An arginine on one strand of the target, an iron-only hydrogenase system regulator from Eubacteriales, marked the binding site, which ran along that strand and across a neighbouring helix. A 94-residue minibinder faced this surface with its strands and loops. All structures and binding outcomes described here were computed, not measured.

Target sequence: MQQDIYIVGLIVDERGSKAPEVQQIITRYGNSILCRNGIPSPSRERGIITLTMEATPEEYGKMKSELNSIDGVTVESIHFSQQETFQVCKSN

Starting binder sequence: MYVMIVPRGDRARVDLDVSGKGAFENITIIIPLSKVEKVKKVVKDHARRISDKVEVFEQPGGNASVYADLSKYSPEEQIAKLRKAYRLVLEAAQ

In silico complex, binder last:
Amino acid sequence: MQQDIYIVGLIVDERGSKAPEVQQIITRYGNSILCRNGIPSPSRERGIITLTMEATPEEYGKMKSELNSIDGVTVESIHFSQQETFQVCKSN
Amino acid sequence: MYVMIVPRGDRARVDLDVSGKGAFENITIIIPLSKVEKVKKVVKDHARRISDKVEVFEQPGGNASVYADLSKYSPEEQIAKLRKAYRLVLEAAQ
Repeated sequence: MQQDIYIVGLIVDERGSKAPEVQQIITRYGNSILCRNGIPSPSRERGIITLTMEATPEEYGKMKSELNSIDGVTVESIHFSQQETFQVCKSN
Repeated sequence: MYVMIVPRGDRARVDLDVSGKGAFENITIIIPLSKVEKVKKVVKDHARRISDKVEVFEQPGGNASVYADLSKYSPEEQIAKLRKAYRLVLEAAQ
């Protein structure tokens, strides 16, 4: 099982009152989360959540899909694959 | 106010944050696994004392979180409520 690093940003529209659903999903994946920060965006009426995750691509993809299915939630990430980072590409 | 408790091995991570309008602070602490249930009770009791809207999520695997709506408080009060929760967690984990 390959564990990759995902730096994840969530934008949650506060006007939609979806924070409890987001929190429930994040809690379910808590064992894969190394760090969670909540950040307010008062000027835009939005909540910002950042996560640092250590997870398989399949586990991250499942969490992302669940979060993206919630109206008013946007998920973006930066993905670091440990094997791809150090691969010497002889065909390139 | 958001508190997440994640058991792992013989320890648990407790993440505490407030991210209301004009206020944010994030605290992470590691506690002994044996203290997790005491910490959960302390956090829930504190949340219910300070907020009219509290949500508790507990998973069969042991992960839990507590949400408390602090929007009626000023930013400074929200930070003070979070820091009280942190002190209560430290006391419960000893």

In the starting design, binder D17 formed a salt bridge with that arginine, R36. Binder S19, F24 and N26 covered the target from N37 to P40, while binder Y2, M4, V6, F57, Q59, N63 and S65 lined the helical stretch from P20 to N31. Each trial was made from the running best and compared with it.

In trial 1, predicted engagement of the target waned with S19->W and Y67->P. Binder loop residue S19 had rested against target G38 and I39, while Y67, in the fifth strand, had no stable contact. The variant could not be placed reliably on the target. Proline may have disrupted the strand, although the two effects were not separated.

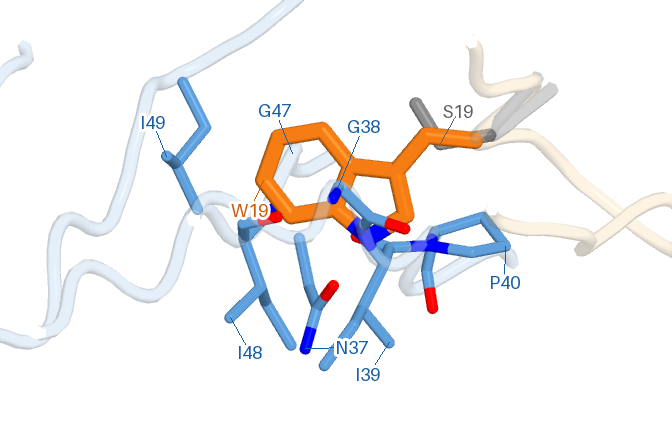
S19->W, overlaid on the earlier design's pose near target G38, I39 and P40, with the old side chain gray, the new one orange and target residues blue. Here and below, any dashes link polar atoms that lie close in one sampled model; the text counts only contacts that most of the models share.

In trial 2, the verdict on F24->Q was essentially unchanged predicted binding. Glutamine lay against target P40 as phenylalanine had, and binder F57 added a contact with target Q23. This loop position apparently did not need a ring simply to cover the proline. The starting design was retained.

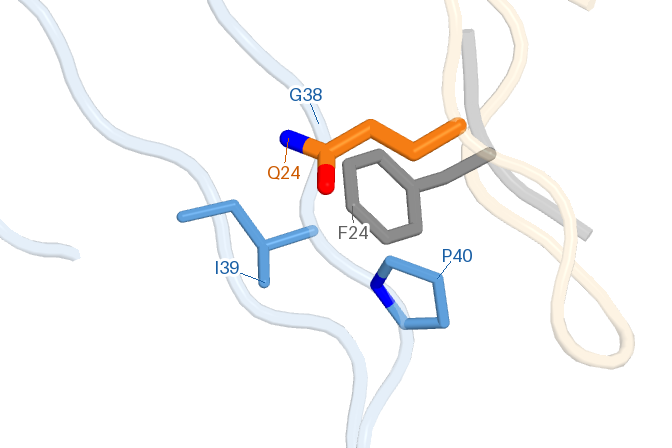
F24->Q beside target G38, I39 and P40.

Trial 3 concerned K21->A, which made little difference to modelled binding and was not kept. The binder loop lost its salt bridge to target E45, and alanine only grazed target R44. The ion pair probably contributed little, as is common where water competes for both charges.

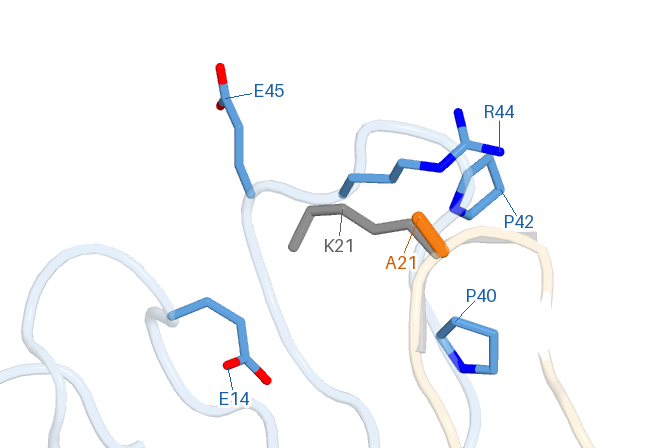
K21->A near target P42, R44 and E45.

In trial 4, K21->R with A64->P was classed as strongly affinity-reducing in the prediction. Binder K21 had paired with target E45, and A64 had lightly touched target T27, but the variant gave no dependable binding geometry. Since arginine preserves the charge, the likelier cause was proline in the fifth strand, where it would remove a backbone hydrogen-bond donor.

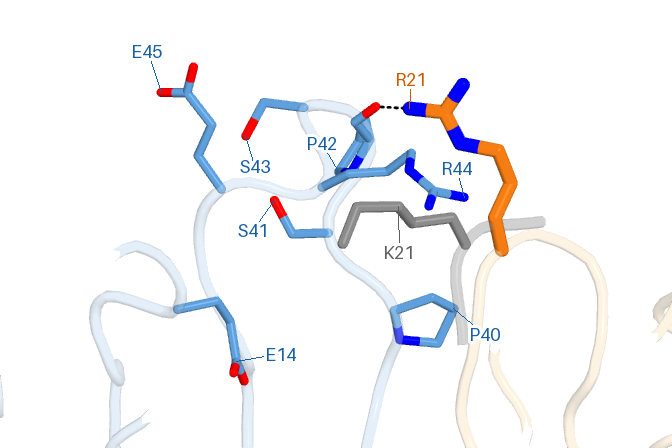
K21->R near target S43, R44 and E45.

Trial 5, Y2->N with K21->P, was judged neutral for predicted binding and was not carried forward. Asparagine kept the first strand's contact with target Q23, proline gave up the bridge to target E45 and only brushed R44, and binder Y67 gained a contact with target A19. The loop thus appeared to tolerate even proline at position 21.

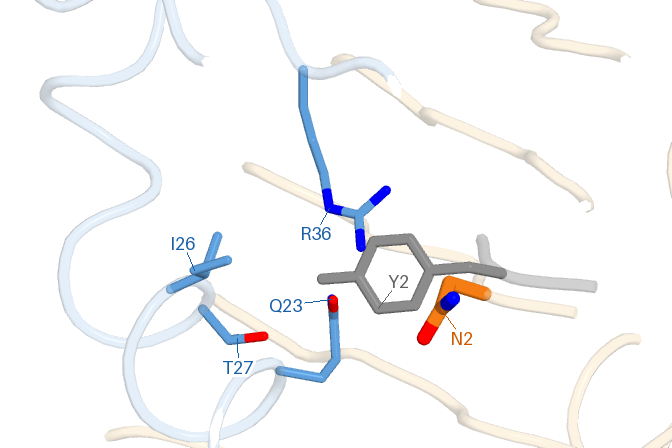
Y2->N near target Q23, T27 and R36.

In trial 6, modelled engagement intensified with Y2->Q and K21->G, and this variant became the running best. Glutamine stayed against target Q23 and added a hydrogen bond to R36, while glycine made no persistent contact. Binder S65 also gained a hydrogen bond to target Q23, and binder Y67 met target A19. Glutamine's longer reach than asparagine or glycine's backbone freedom could have helped, but neither substitution was tested alone.

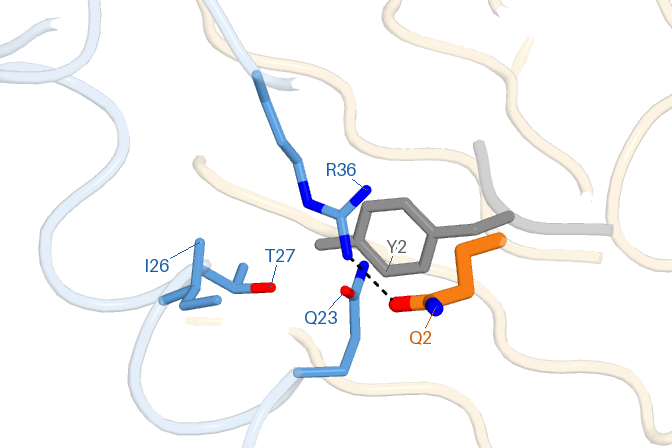
Y2->Q near target Q23, I26 and R36.

For trial 7, the verdict on S19->W alone was reduced predicted binding. Tryptophan retained serine's contacts with target G38 and I39 and extended to V12, E14, A19, P40, G47 and I49. The wider footprint brought no benefit, possibly because the large ring crowded a loop lying close to the target backbone.

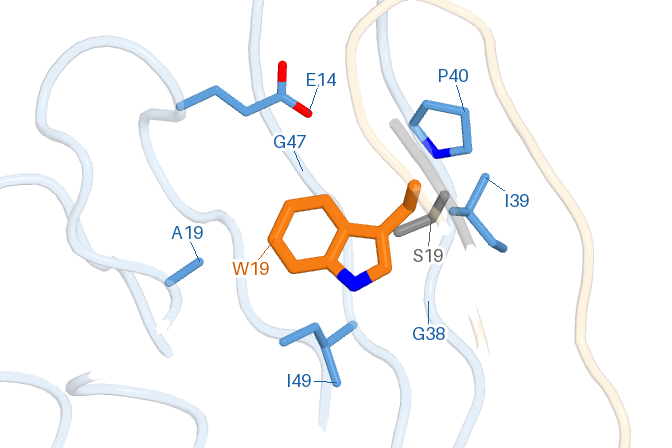
S19->W among target E14, A19, G38, I39, P40 and I49.

Trial 8 combined Q2->S and F57->S, which hurt binding in the model. Binder position 2 lost its hydrogen bond to target R36. In the fourth strand, F57 had spanned target P20, Q23 and Q24, whereas serine scarcely reached Q24. The bond from binder S65 to target Q23 also disappeared. Either serine may have been too short to fill its place.

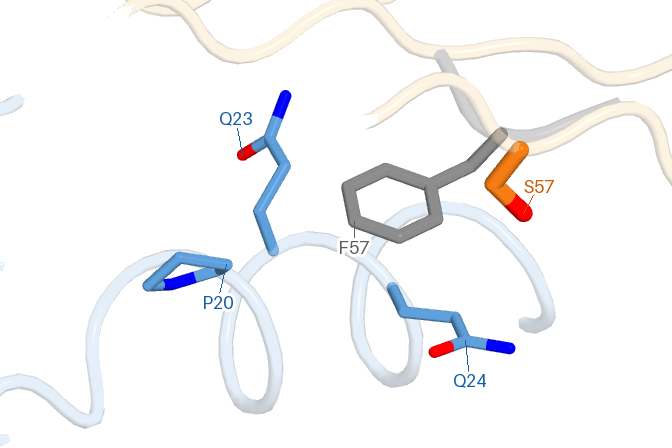
F57->S opposite target P20, Q23 and Q24.

In trial 9, R8->P with N26->L was predicted to be affinity-reducing. Binder R8, in the first strand, lost its hydrogen bond to the backbone of target N31. In the third strand, N26 had lain against target N37 and bonded to the G38 backbone, but leucine, which has no polar side-chain group, only skimmed R36 and N37. Either loss could account for the decline.

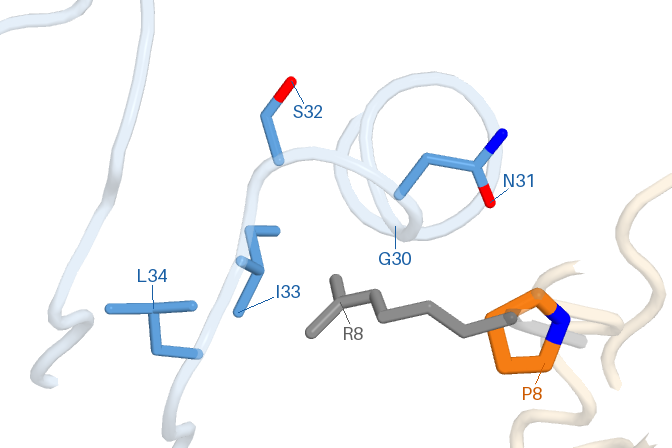
R8->P near target N31, S32 and I33.

Trial 10, M4->Q with Q59->E, counted as a loss for computed binding. Binder M4, in the first strand, had nestled against target I26 and T27, where glutamine made only glancing contacts. In the fourth strand, glutamate kept the contacts with target T27 and R28 and added a salt bridge to R28. One reading was that the new charge pair could not offset the lost nonpolar contact.

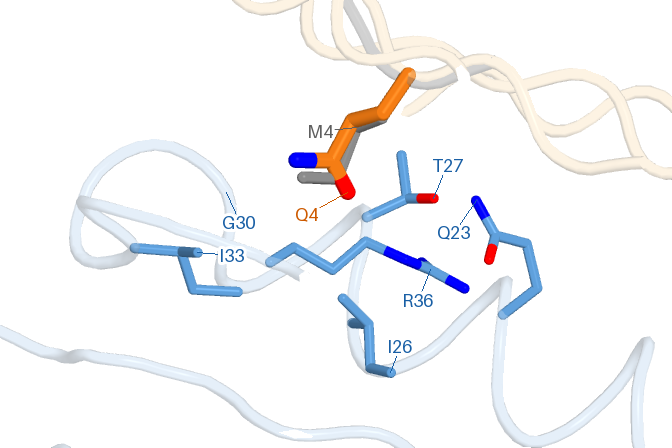
M4->Q near target I26, T27 and G30.

In trial 11, predicted engagement waned sharply with P7->I and Q59->Y. Binder P7 had only brushed target N31, and Q59 had lain across target T27 and R28. No trustworthy arrangement of the complex emerged, so contacts could not distinguish a reshaped first strand from a poorly accommodated tyrosine.

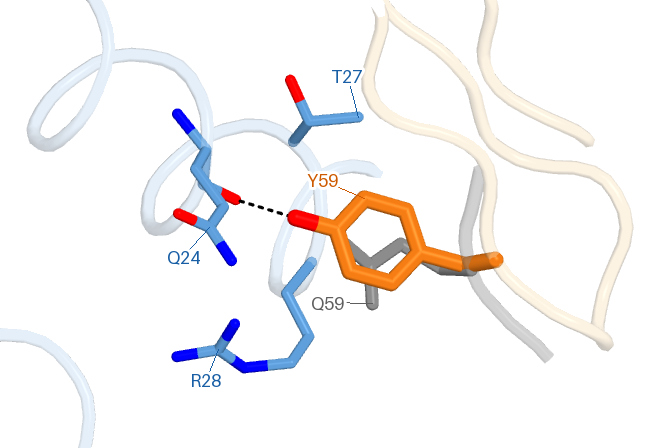
Q59->Y near target Q24, T27 and R28.

The verdict in trial 12, on R8->T with N26->E, was reduced modelled binding. Threonine lost the bond to the backbone of target N31, and glutamate hydrogen-bonded to target N37 instead of the G38 backbone. Binder S19 and E55 lost contact with target I39 and P20, respectively, and binder S65 lost its bond to target Q23, suggesting a wider loosening of the interface.

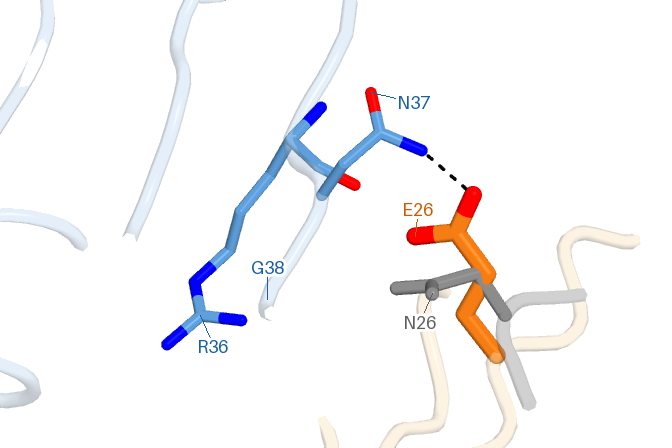
N26->E beside target R36, N37 and G38.

Trial 13 paired N26->Q with H46->Y, which hurt predicted binding. Glutamine likewise bonded to target N37 and gave up the G38 backbone, although binder F24 gained a contact with G38. Position 46, in the binder's first helix, had no lasting contact with the target before or after, which made position 26 the likelier cause.

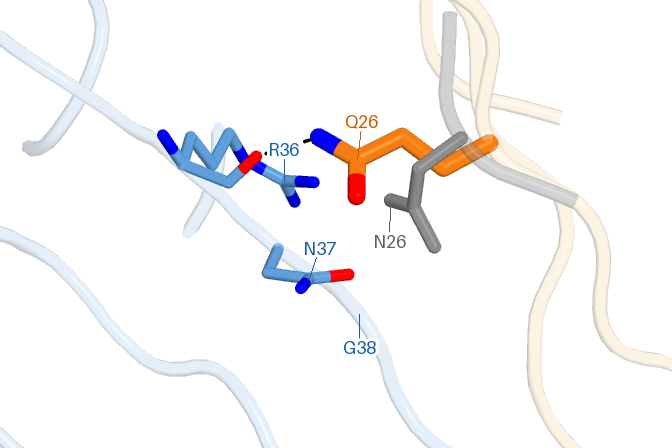
N26->Q beside target R36, N37 and G38.

In trial 14, N26->Q alone was classed as strongly affinity-reducing in the model. Glutamine bonded to target N37 and the R36 backbone, but the G38 bond was again absent, and binder S19 lost contact with target I39. One extra methylene apparently put the amide out of position. The contacts did not explain why the decline was milder alongside H46->Y.

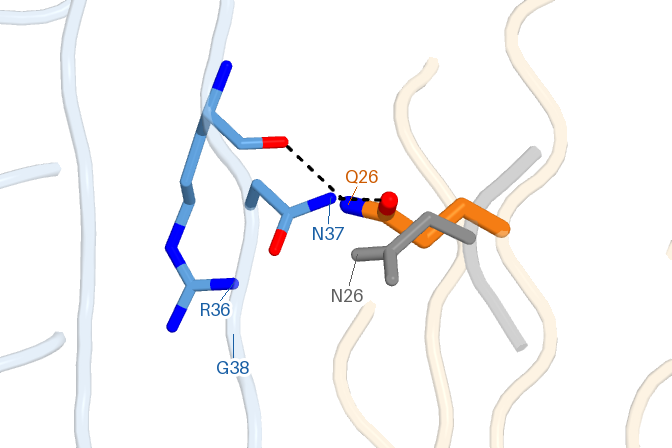
N26->Q as a single substitution, with target R36, N37 and G38.

Trial 15, F57->N, was judged a loss for predicted binding. Asparagine kept the contact with target Q24 but not those with P20 and Q23. Target Q23 gained a hydrogen bond to the backbone of binder V3 and lost the one to binder S65. Consistent with trial 8, this part of the target helix seemed to favor a broad ring over a small polar group.

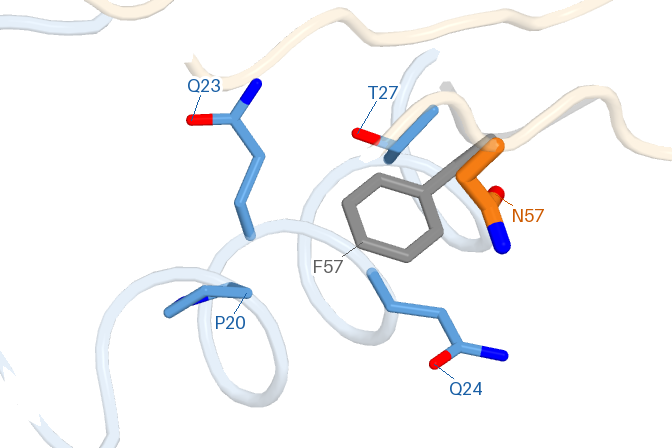
F57->N opposite target P20, Q23 and Q24.

In trial 16, computed engagement persisted almost unchanged with Q2->F. Phenylalanine lay against target Q23 and R36 without glutamine's hydrogen bond, and binder S65 lost its hold on target Q23. The ring's surface may have compensated for the polar losses, so the bond to R36 did not appear essential. Q2 was retained.

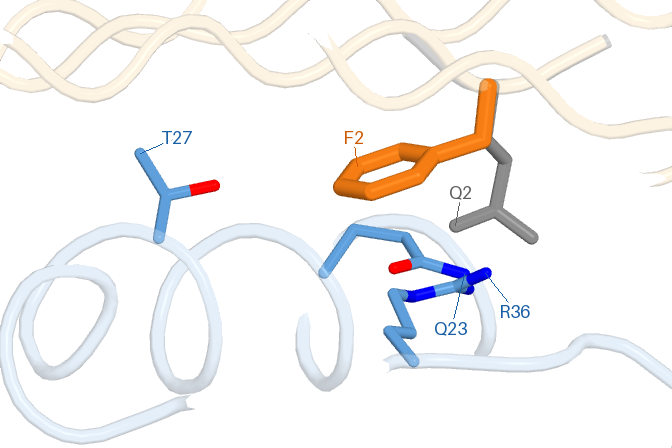
Q2->F near target Q23, T27 and R36.

For trial 17, the verdict on F24->Y with S71->D was improved predicted binding, and both were carried forward. Tyrosine kept the contact with target P40, extended to I39 and hydrogen-bonded to N37, which also gained a bond from binder N26. Binder loop position 71 made no stable contact as either residue. The added hydroxyl was a plausible source of the gain, although a contribution from aspartate could not be excluded.

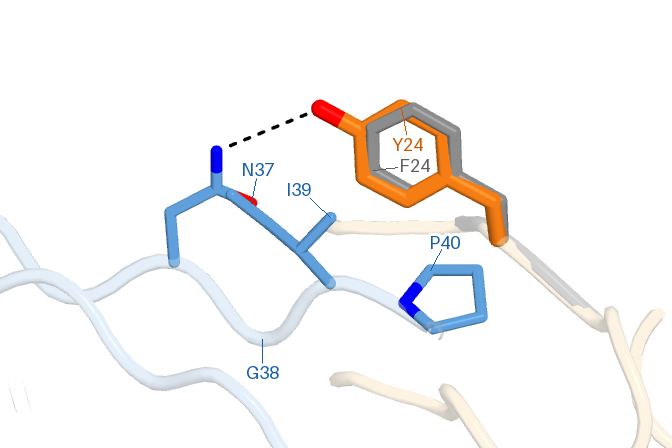
F24->Y beside target N37, I39 and P40.

Trial 18 concerned E55->Y, which helped modelled binding and gave a new running best. This fourth-strand position met target P20 both before and after the substitution. The gain therefore probably reflected a better-matched contact, since an aromatic face suits a nonpolar proline ring better than a charged glutamate does.

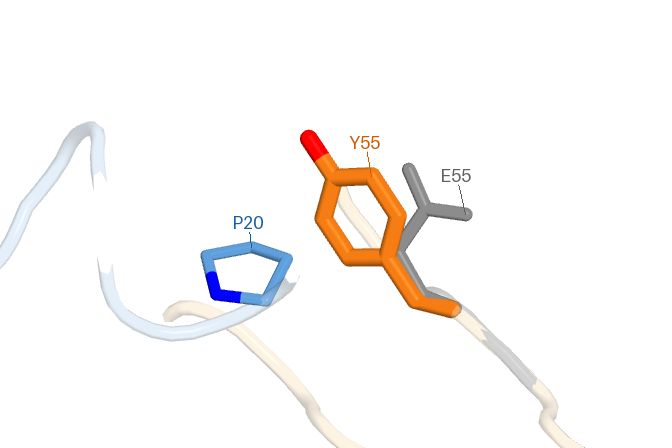
E55->Y against target P20.

The best design overall carried Y2->Q, K21->G, F24->Y, E55->Y and S71->D. It ranked far above the start in predicted binding, and its interface was modelled with confidence. In this complex, target R15 also formed a salt bridge with binder D71 and a hydrogen bond with binder Y67.

Final binder sequence: MQVMIVPRGDRARVDLDVSGGGAYENITIIIPLSKVEKVKKVVKDHARRISDKVYVFEQPGGNASVYADLDKYSPEEQIAKLRKAYRLVLEAAQ

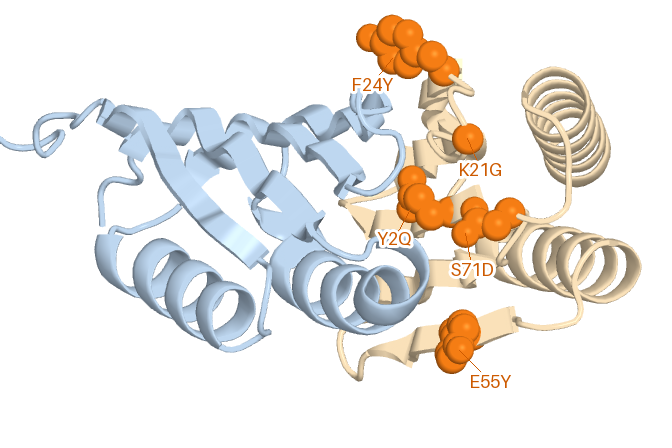
The whole final complex, with the target pale blue, the binder pale orange and side chains that differ from the start as orange spheres.

Along the target helix, the predictions favored aromatic rings at binder positions 55 and 57, together covering target P20, Q23 and Q24. Paired substitutions suggested, less firmly, keeping nonpolar M4 against target I26 and T27. Binder position 2 accepted glutamine or phenylalanine against target Q23 and R36. Along the target stretch from N37 to P40, the predictions favored asparagine at binder position 26 to reach the G38 backbone, a small residue at 19 and, in combination with D71, tyrosine at 24. Binder position 21 needed no charge. The salt bridge from binder D17 to target R36 and the hydrogen bonds from binder R13, N63 and S65 were part of the final interface, but those residues were never varied. The predictions disfavored a longer side chain at 26, tryptophan at 19, small polar residues at 57 and every variant that introduced proline into a binder strand.